# Minibinder mutations against a DUF2487 domain-containing protein from Bacillaceae

Target sequence: MKYQTADMEMFERSREYIDTVIIPLNAITFEKGVSQAVASYEYLSLLTYELERELKGRIFLAHPVPYSKESGQESKKALLNHWRTFYSEAGFTYIRFLTTDNKWITVSDQEQILWFPSIQTDKMPREAIKQVLDDHTDQIKELLQDAWKTD

Starting binder: SRLGEYLLNTLGVSGIAIEKLVHILRGHDFDDESFDNLLKAIKKFDEEETKTFKEFMDELEKAEPSEYMEFMLKFTRLINKFKENYRRRKAAQ

The predicted pose of the binder on its target:
Amino acid sequence: MKYQTADMEMFERSREYIDTVIIPLNAITFEKGVSQAVASYEYLSLLTYELERELKGRIFLAHPVPYSKESGQESKKALLNHWRTFYSEAGFTYIRFLTTDNKWITVSDQEQILWFPSIQTDKMPREAIKQVLDDHTDQIKELLQDAWKTD
Amino acid sequence: SRLGEYLLNTLGVSGIAIEKLVHILRGHDFDDESFDNLLKAIKKFDEEETKTFKEFMDELEKAEPSEYMEFMLKFTRLINKFKENYRRRKAAQ
């Protein structure tokens, strides 16, 4: 299920089965690396759409959470705590944040933050993009399937 | 301390492998703060995870530049898996 009006009727009927939320973390900057931040946003959009297409029976692809690329670790930690609490109170058992920004790797040991390298999709052959995309989606599926089994 | 020094002196990782990892990661937007953060994550690896990471670094030492994207994908898998393992270990305490 995606954060789109087209999915809302099915989402409401299937709510009890949709126990997993995937939350993209999208960096925004107008200082250094503007083009790279935009490319990362585009890659995250590709990755999350592919992931939802394969797992739509159990996952909700949330509205992205924007943040300032320049924000410090305490600001990032506060942002994660806010949205983790929000989605937990909304009834999601499994909460996972996705990022291409390696500054998230050590923000919190208790939040499930999945980091994937930034790639420049506009500078790569489609076959290479597909290979990276398939590897990343397979990795996320494995981690989610493991989490679902352990409970 | 710095990532390269820890890998070389504490974990006994090849300097060639360290230079290749740093080169690959700099190509993926890692700066000095990123490497300091990565060091913090690596220090949280348990004994088995450290062994797996050292085996990855041994393979990287032999890698050609045409293989670096494959190694980046493997590195990403290690980091995400080991963070999940750490989270589960903490939850079990």

All structures and binding effects described here are computed, not measured, and may be mistaken.

## The target's W115 strand and N102–T106 patch

N80→D, in binder helix 5, makes a far poorer predicted binder than the starting design, which stays the parent. N80 rests against target L114 and hydrogen-bonds to target Q139 and the backbone of W115. Aspartate has nearly the same shape, but it lacks the amide's hydrogen-bond donor and brings a charge that may be costly to bury. The variant cannot be placed reliably on the target, so this explanation is an inference.

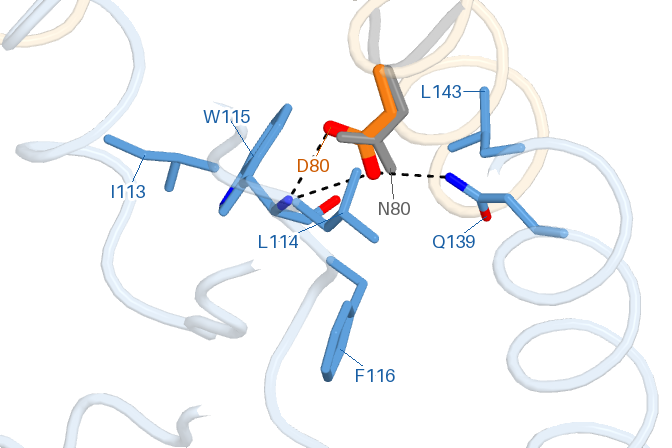
N80→D, with the old side chain in gray, the new one in orange, and target residues including L114, W115 and Q139 in blue. Here and below, any dashes link polar atoms that lie close in one sampled model; a bond that most other predictions lack is treated as absent in the text.

With N37→D + L73→F, computed binding goes down. In helix 3, D37 still touches target T106, but its hydrogen bond moves from there to target Q73. In helix 5, F73 trades leucine's contact with target D135 for P117, V132 and H136. Binder H28, K83 and E84 also lose packing contacts, which suggests a wider shift that this variant cannot pin on either mutation. Neither is kept.

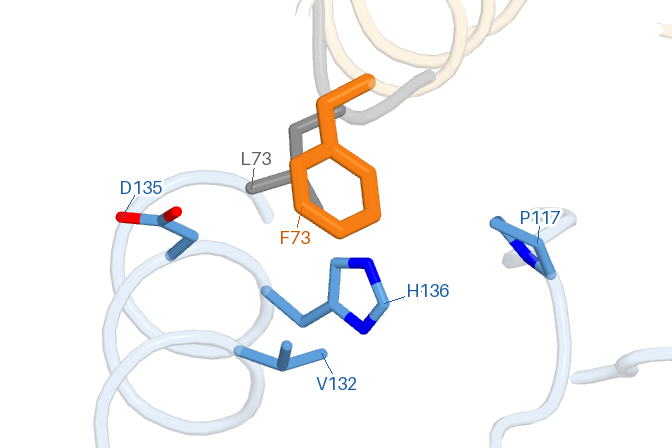
L73→F near target P117, V132, D135 and H136.

N37→D alone leaves computed binding about level and is not adopted. The aspartate stays against target T106 without the asparagine's hydrogen bond, so that bond appears to be worth little. The previous decline therefore probably involves F73, alone or in combination with D37.

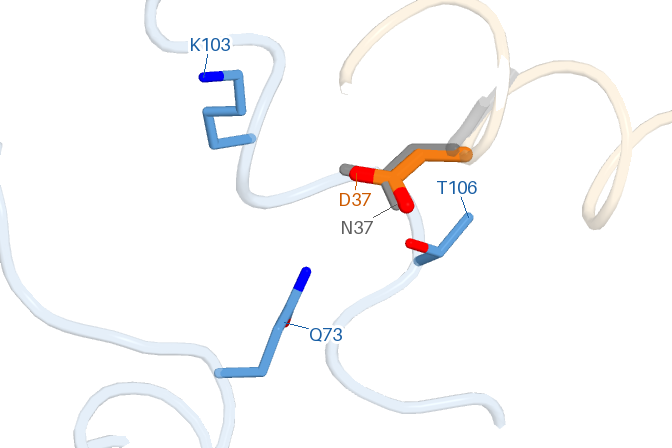
N37→D beside target Q73, K103 and T106.

D29→E, in the loop between binder helices 2 and 3, roughly matches the parent in silico. Both residues hydrogen-bond to target N102 through their own backbone, which likely explains why a longer side chain makes little difference. D29 stays.

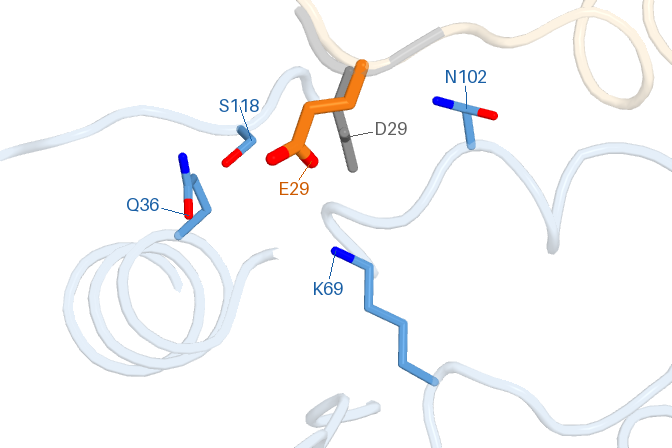
D29→E with target Q36, K69, N102 and S118.

## Binder helix 5 and the surrounding scaffold

E84→R underperforms in silico and is dropped. The glutamate, in helix 5, lies against target Q112 and hydrogen-bonds to it. Arginine instead reaches target L143 and forms salt bridges with E111 and D146. Binder H28 gains a backbone hydrogen bond to target N102, but binder F75 loses target W115, and binder N80 loses target L114 and Q139. The new charge pairs may come at the price of a poorer fit along the middle of the helix.

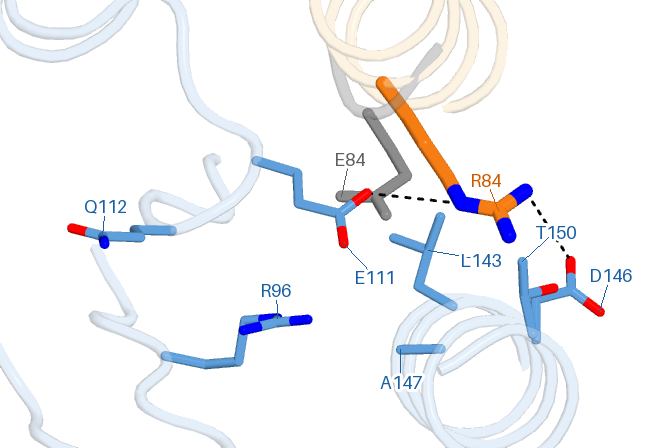
E84→R among target R96, E111, Q112, L143 and D146.

Computed binding falls steeply with D31→E + M72→Y, and the parent stands. Binder D31, in the loop, forms a salt bridge with target K103, while M72 in helix 5 fits against target W115 and P117. Glutamate preserves the charge, whereas a rigid tyrosine might not fit where flexible methionine does. With no dependable model of this complex and neither mutation tested alone, the cause remains open.

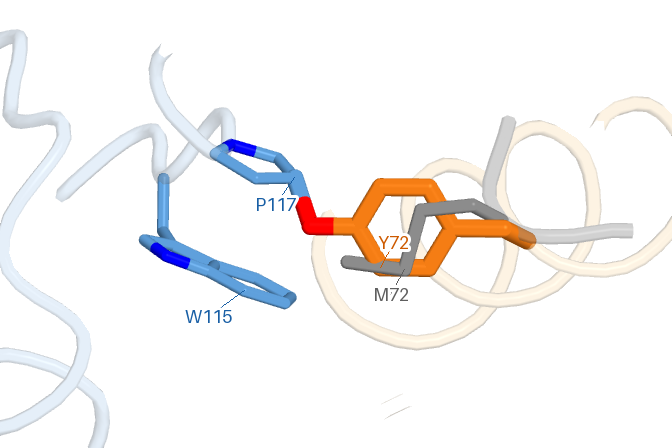
M72→Y next to target W115 and P117.

L8→K + L73→F outperforms the parent in silico. Position 8, in helix 1, has no lasting contact with the target as either residue. F73 keeps leucine's contact with target D135, adds V132, and hydrogen-bonds through its backbone to target Q139. Meanwhile, binder N80 loses its bond to Q139, and binder K83 and R87 lose packing against target I105 and Q110, respectively.

The larger ring plausibly covers the target helix better. However, F73 was also part of a poorer predicted binder when paired with D37, and K8 could act through the binder's fold, so the credit belongs to the pair. Both mutations carry forward in the new parent.

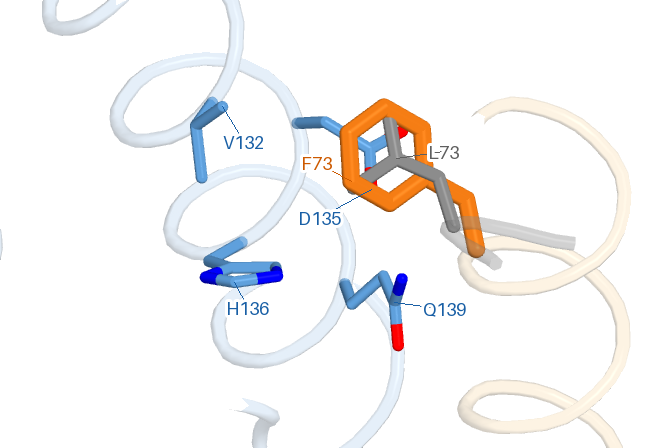
L73→F alongside target V132, D135, H136 and Q139.

H23→Y makes no clear difference to computed binding and is left out. Neither residue at this helix 2 position holds a contact with the target. Hydrogen bonds shuffle elsewhere, including the return of the one from binder N80 to target Q139, with no evident net benefit.

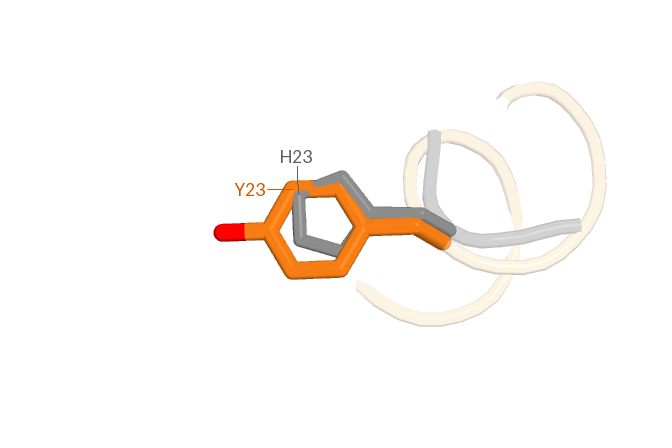
H23→Y, with no target residue near enough to be drawn.

K81→R performs on a par with the parent in silico. Arginine preserves the salt bridge from helix 5 to target D146, and both it and binder E84 pick up contact with target L143. Either positive side chain seems to serve, and the added packing brings no apparent gain. The parent keeps lysine.

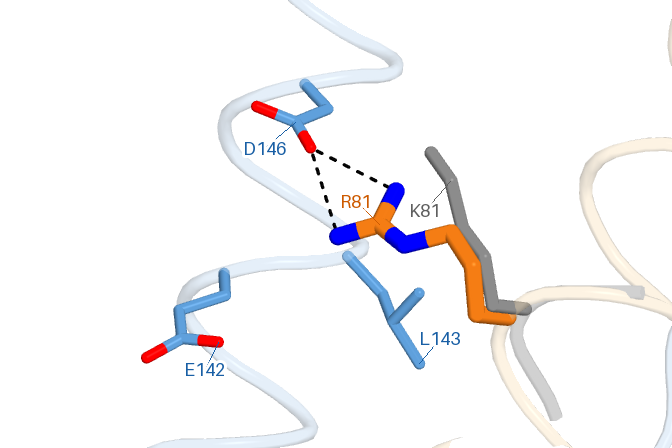
K81→R facing target E142, L143 and D146.

## Packing around target P117, I105 and V132

H28→R + M72→A gives a much poorer predicted binder and is discarded. In helix 2, R28 touches target P117 as the histidine does. A72, however, is too short to maintain methionine's contacts with target W115 and P117. Uncovering this nonpolar patch is a likely cause, although the new charge at position 28 could also contribute.

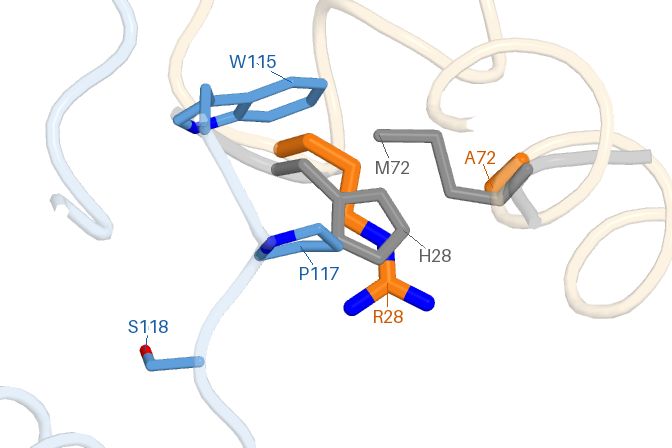
H28→R + M72→A around target W115, P117 and S118.

E33→M + I79→F sends computed binding far down, leaving the parent unchanged. E33, in helix 3, lies along target K103 and forms a salt bridge that methionine cannot make. I79, in helix 5, only grazes target I105, and a phenylalanine there might crowd the interface or the binder's own core. No convincing bound arrangement emerges for the variant, so both explanations are tentative.

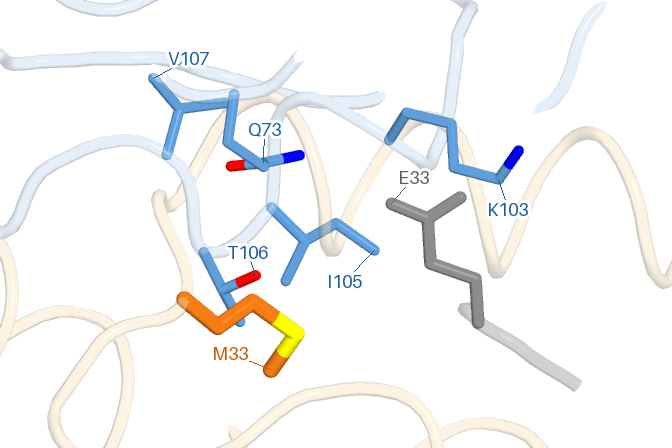
E33→M, overlaid on the parent's pose, near target Q73, K103 and T106.

K83→M, in helix 5, is a far better predicted binder and becomes the parent. Lysine hydrogen-bonds to the backbone of target I105, whereas methionine merely brushes target I105 and Q112, so its own contacts hardly explain the gain.

Around it, binder I79 settles against target I105, K81 reaches target L143, and E84 gains a backbone hydrogen bond to target Q112. Binder R87 also no longer sits near the like charge of target R96. Binder F30 loses its contact with target I105, and N37 its hydrogen bond to target T106. One reading is that an uncharged side chain avoids the cost of stripping water from lysine and lets helix 5 seat better.

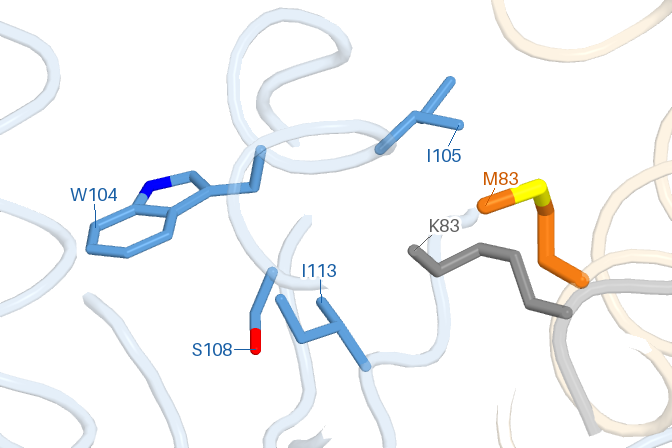
K83→M near target W104, I105, S108 and I113.

F73→H lowers computed binding, so phenylalanine stays. In the current parent, F73 spans target Q131, V132 and D135. Histidine retains V132 and D135 and adds a hydrogen bond to D135, but loses Q131. This stretch of target helix seems to reward a broad nonpolar ring more than an extra polar bond, which has to compete with water.

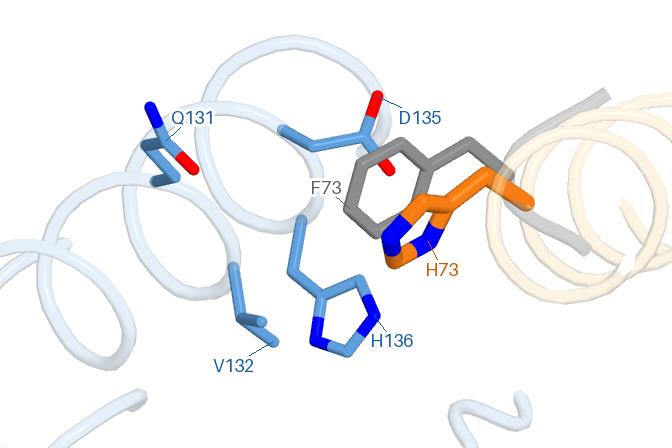
F73→H against target Q131, V132, D135 and H136.

## The target's D109 loop and adjoining strand

K44→V underperforms by a wide margin in silico and is rejected. Lysine reaches from binder helix 3 to form a salt bridge with target D109, while the short, neutral valine makes no sustained target contact. Losing that charge pair is the simplest explanation, and valine's low preference for helices may add to it. A new contact between binder T76 and target P117 does not compensate.

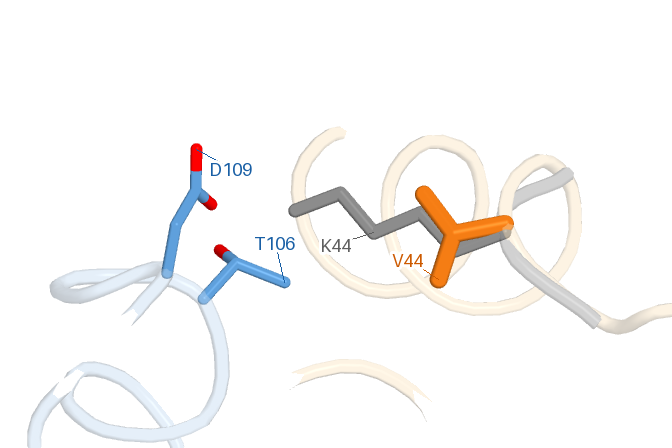
K44→V with target T106 and D109.

For N37→D + R87→F, computed binding drops sharply, and neither mutation is retained. R87, in helix 5, hydrogen-bonds to the target backbone at I105, S108, E111 and I113. Phenylalanine still lies along the target loop from D109 to Q112, but its ring cannot donate those bonds. D37 gains a hydrogen bond to target T106, while the losses elsewhere include the salt bridge from binder K44 to target D109. Since N37→D alone was neutral in an earlier parent, losing arginine is the likelier cause, though it is not isolated here.

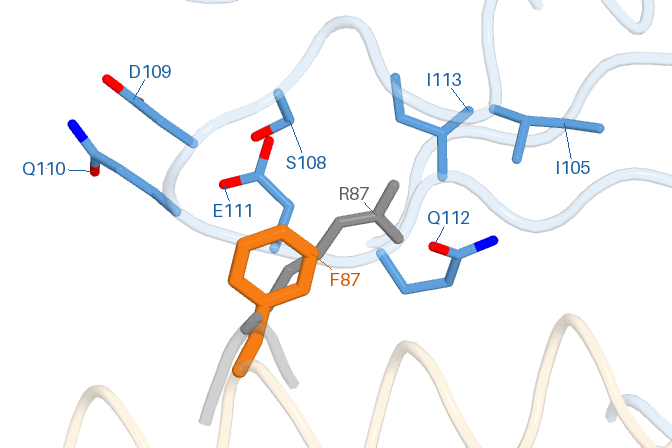
R87→F beside target I105 and the stretch from S108 to I113.

N80→M yields a far poorer predicted binder, and the parent keeps asparagine. Methionine touches target I105, L114 and W115 but gives up the hydrogen bonds to target Q139 and the W115 backbone, both present in this parent. Binder F75, I79 and K81 lose packing too. Aspartate and methionine both lack a side-chain donor, so their shared outcome suggests that this site needs the amide's hydrogen bonding.

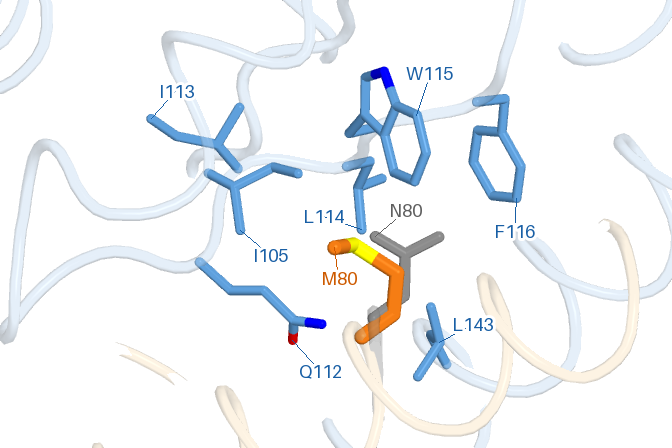
N80→M among target I105, L114, W115 and F116.

K81→S + Y86→F leaves computed binding essentially unchanged and is not carried forward. S81 loses the salt bridge to target D146 and scarcely reaches L143. F86, further along helix 5, stays against target D109 without tyrosine's hydrogen bond. Unless the two mutations offset each other, neither polar interaction seems essential.

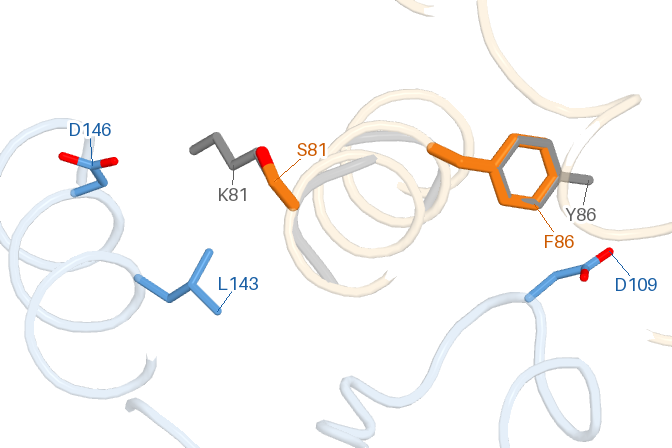
K81→S + Y86→F with target D109, L143 and D146.

## The whole interface

The best design overall carries L8→K + L73→F + K83→M. It is a far better predicted binder than the starting design, and its interface is modelled with confidence.

Final binder: SRLGEYLKNTLGVSGIAIEKLVHILRGHDFDDESFDNLLKAIKKFDEEETKTFKEFMDELEKAEPSEYMEFMFKFTRLINKFMENYRRRKAAQ

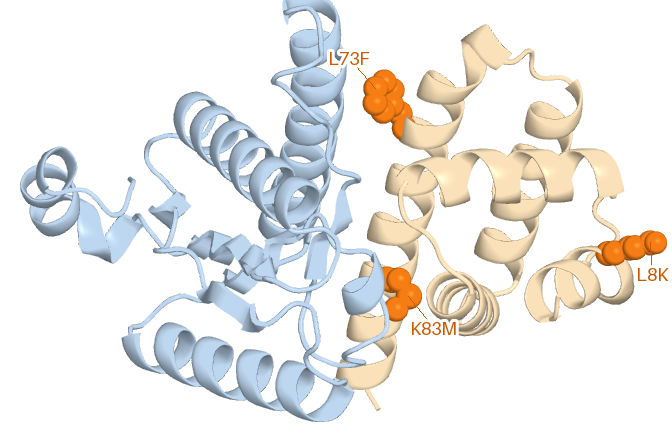
The final complex, with the target in pale blue, the binder in pale orange, and side chains that differ from the start as orange spheres.

The predictions favor an interface carried mainly by binder helix 5, with a few well-placed polar anchors. These are a neutral amide at position 80 for the target W115 backbone and probably arginine at 87 for the backbone around the target's D109 loop. Helix 3 adds a long, positive side chain at 44 for D109 itself.

Around those anchors, they favor nonpolar side chains: methionine over lysine at 83 near target I105, phenylalanine over histidine at 73 against target V132, and probably methionine at 72 on target W115 and P117, though that position was changed only in pairs. Glutamate suits position 84, where it meets target Q112 and, in the final model, R96. Acidic residues at 31 and 33 pair with target K103, but their separate value is untested. Binder positions 23, 29, 81 and 86 tolerate the mutations tried, as does 37 when changed alone.

The predictions argue against removing the donor at 80, shortening 44 or 72, or reversing the charge at 84. They also caution against adding contacts for their own sake: new salt bridges at 84, a new hydrogen bond at 73 and extra packing at 80 all accompany lower computed binding.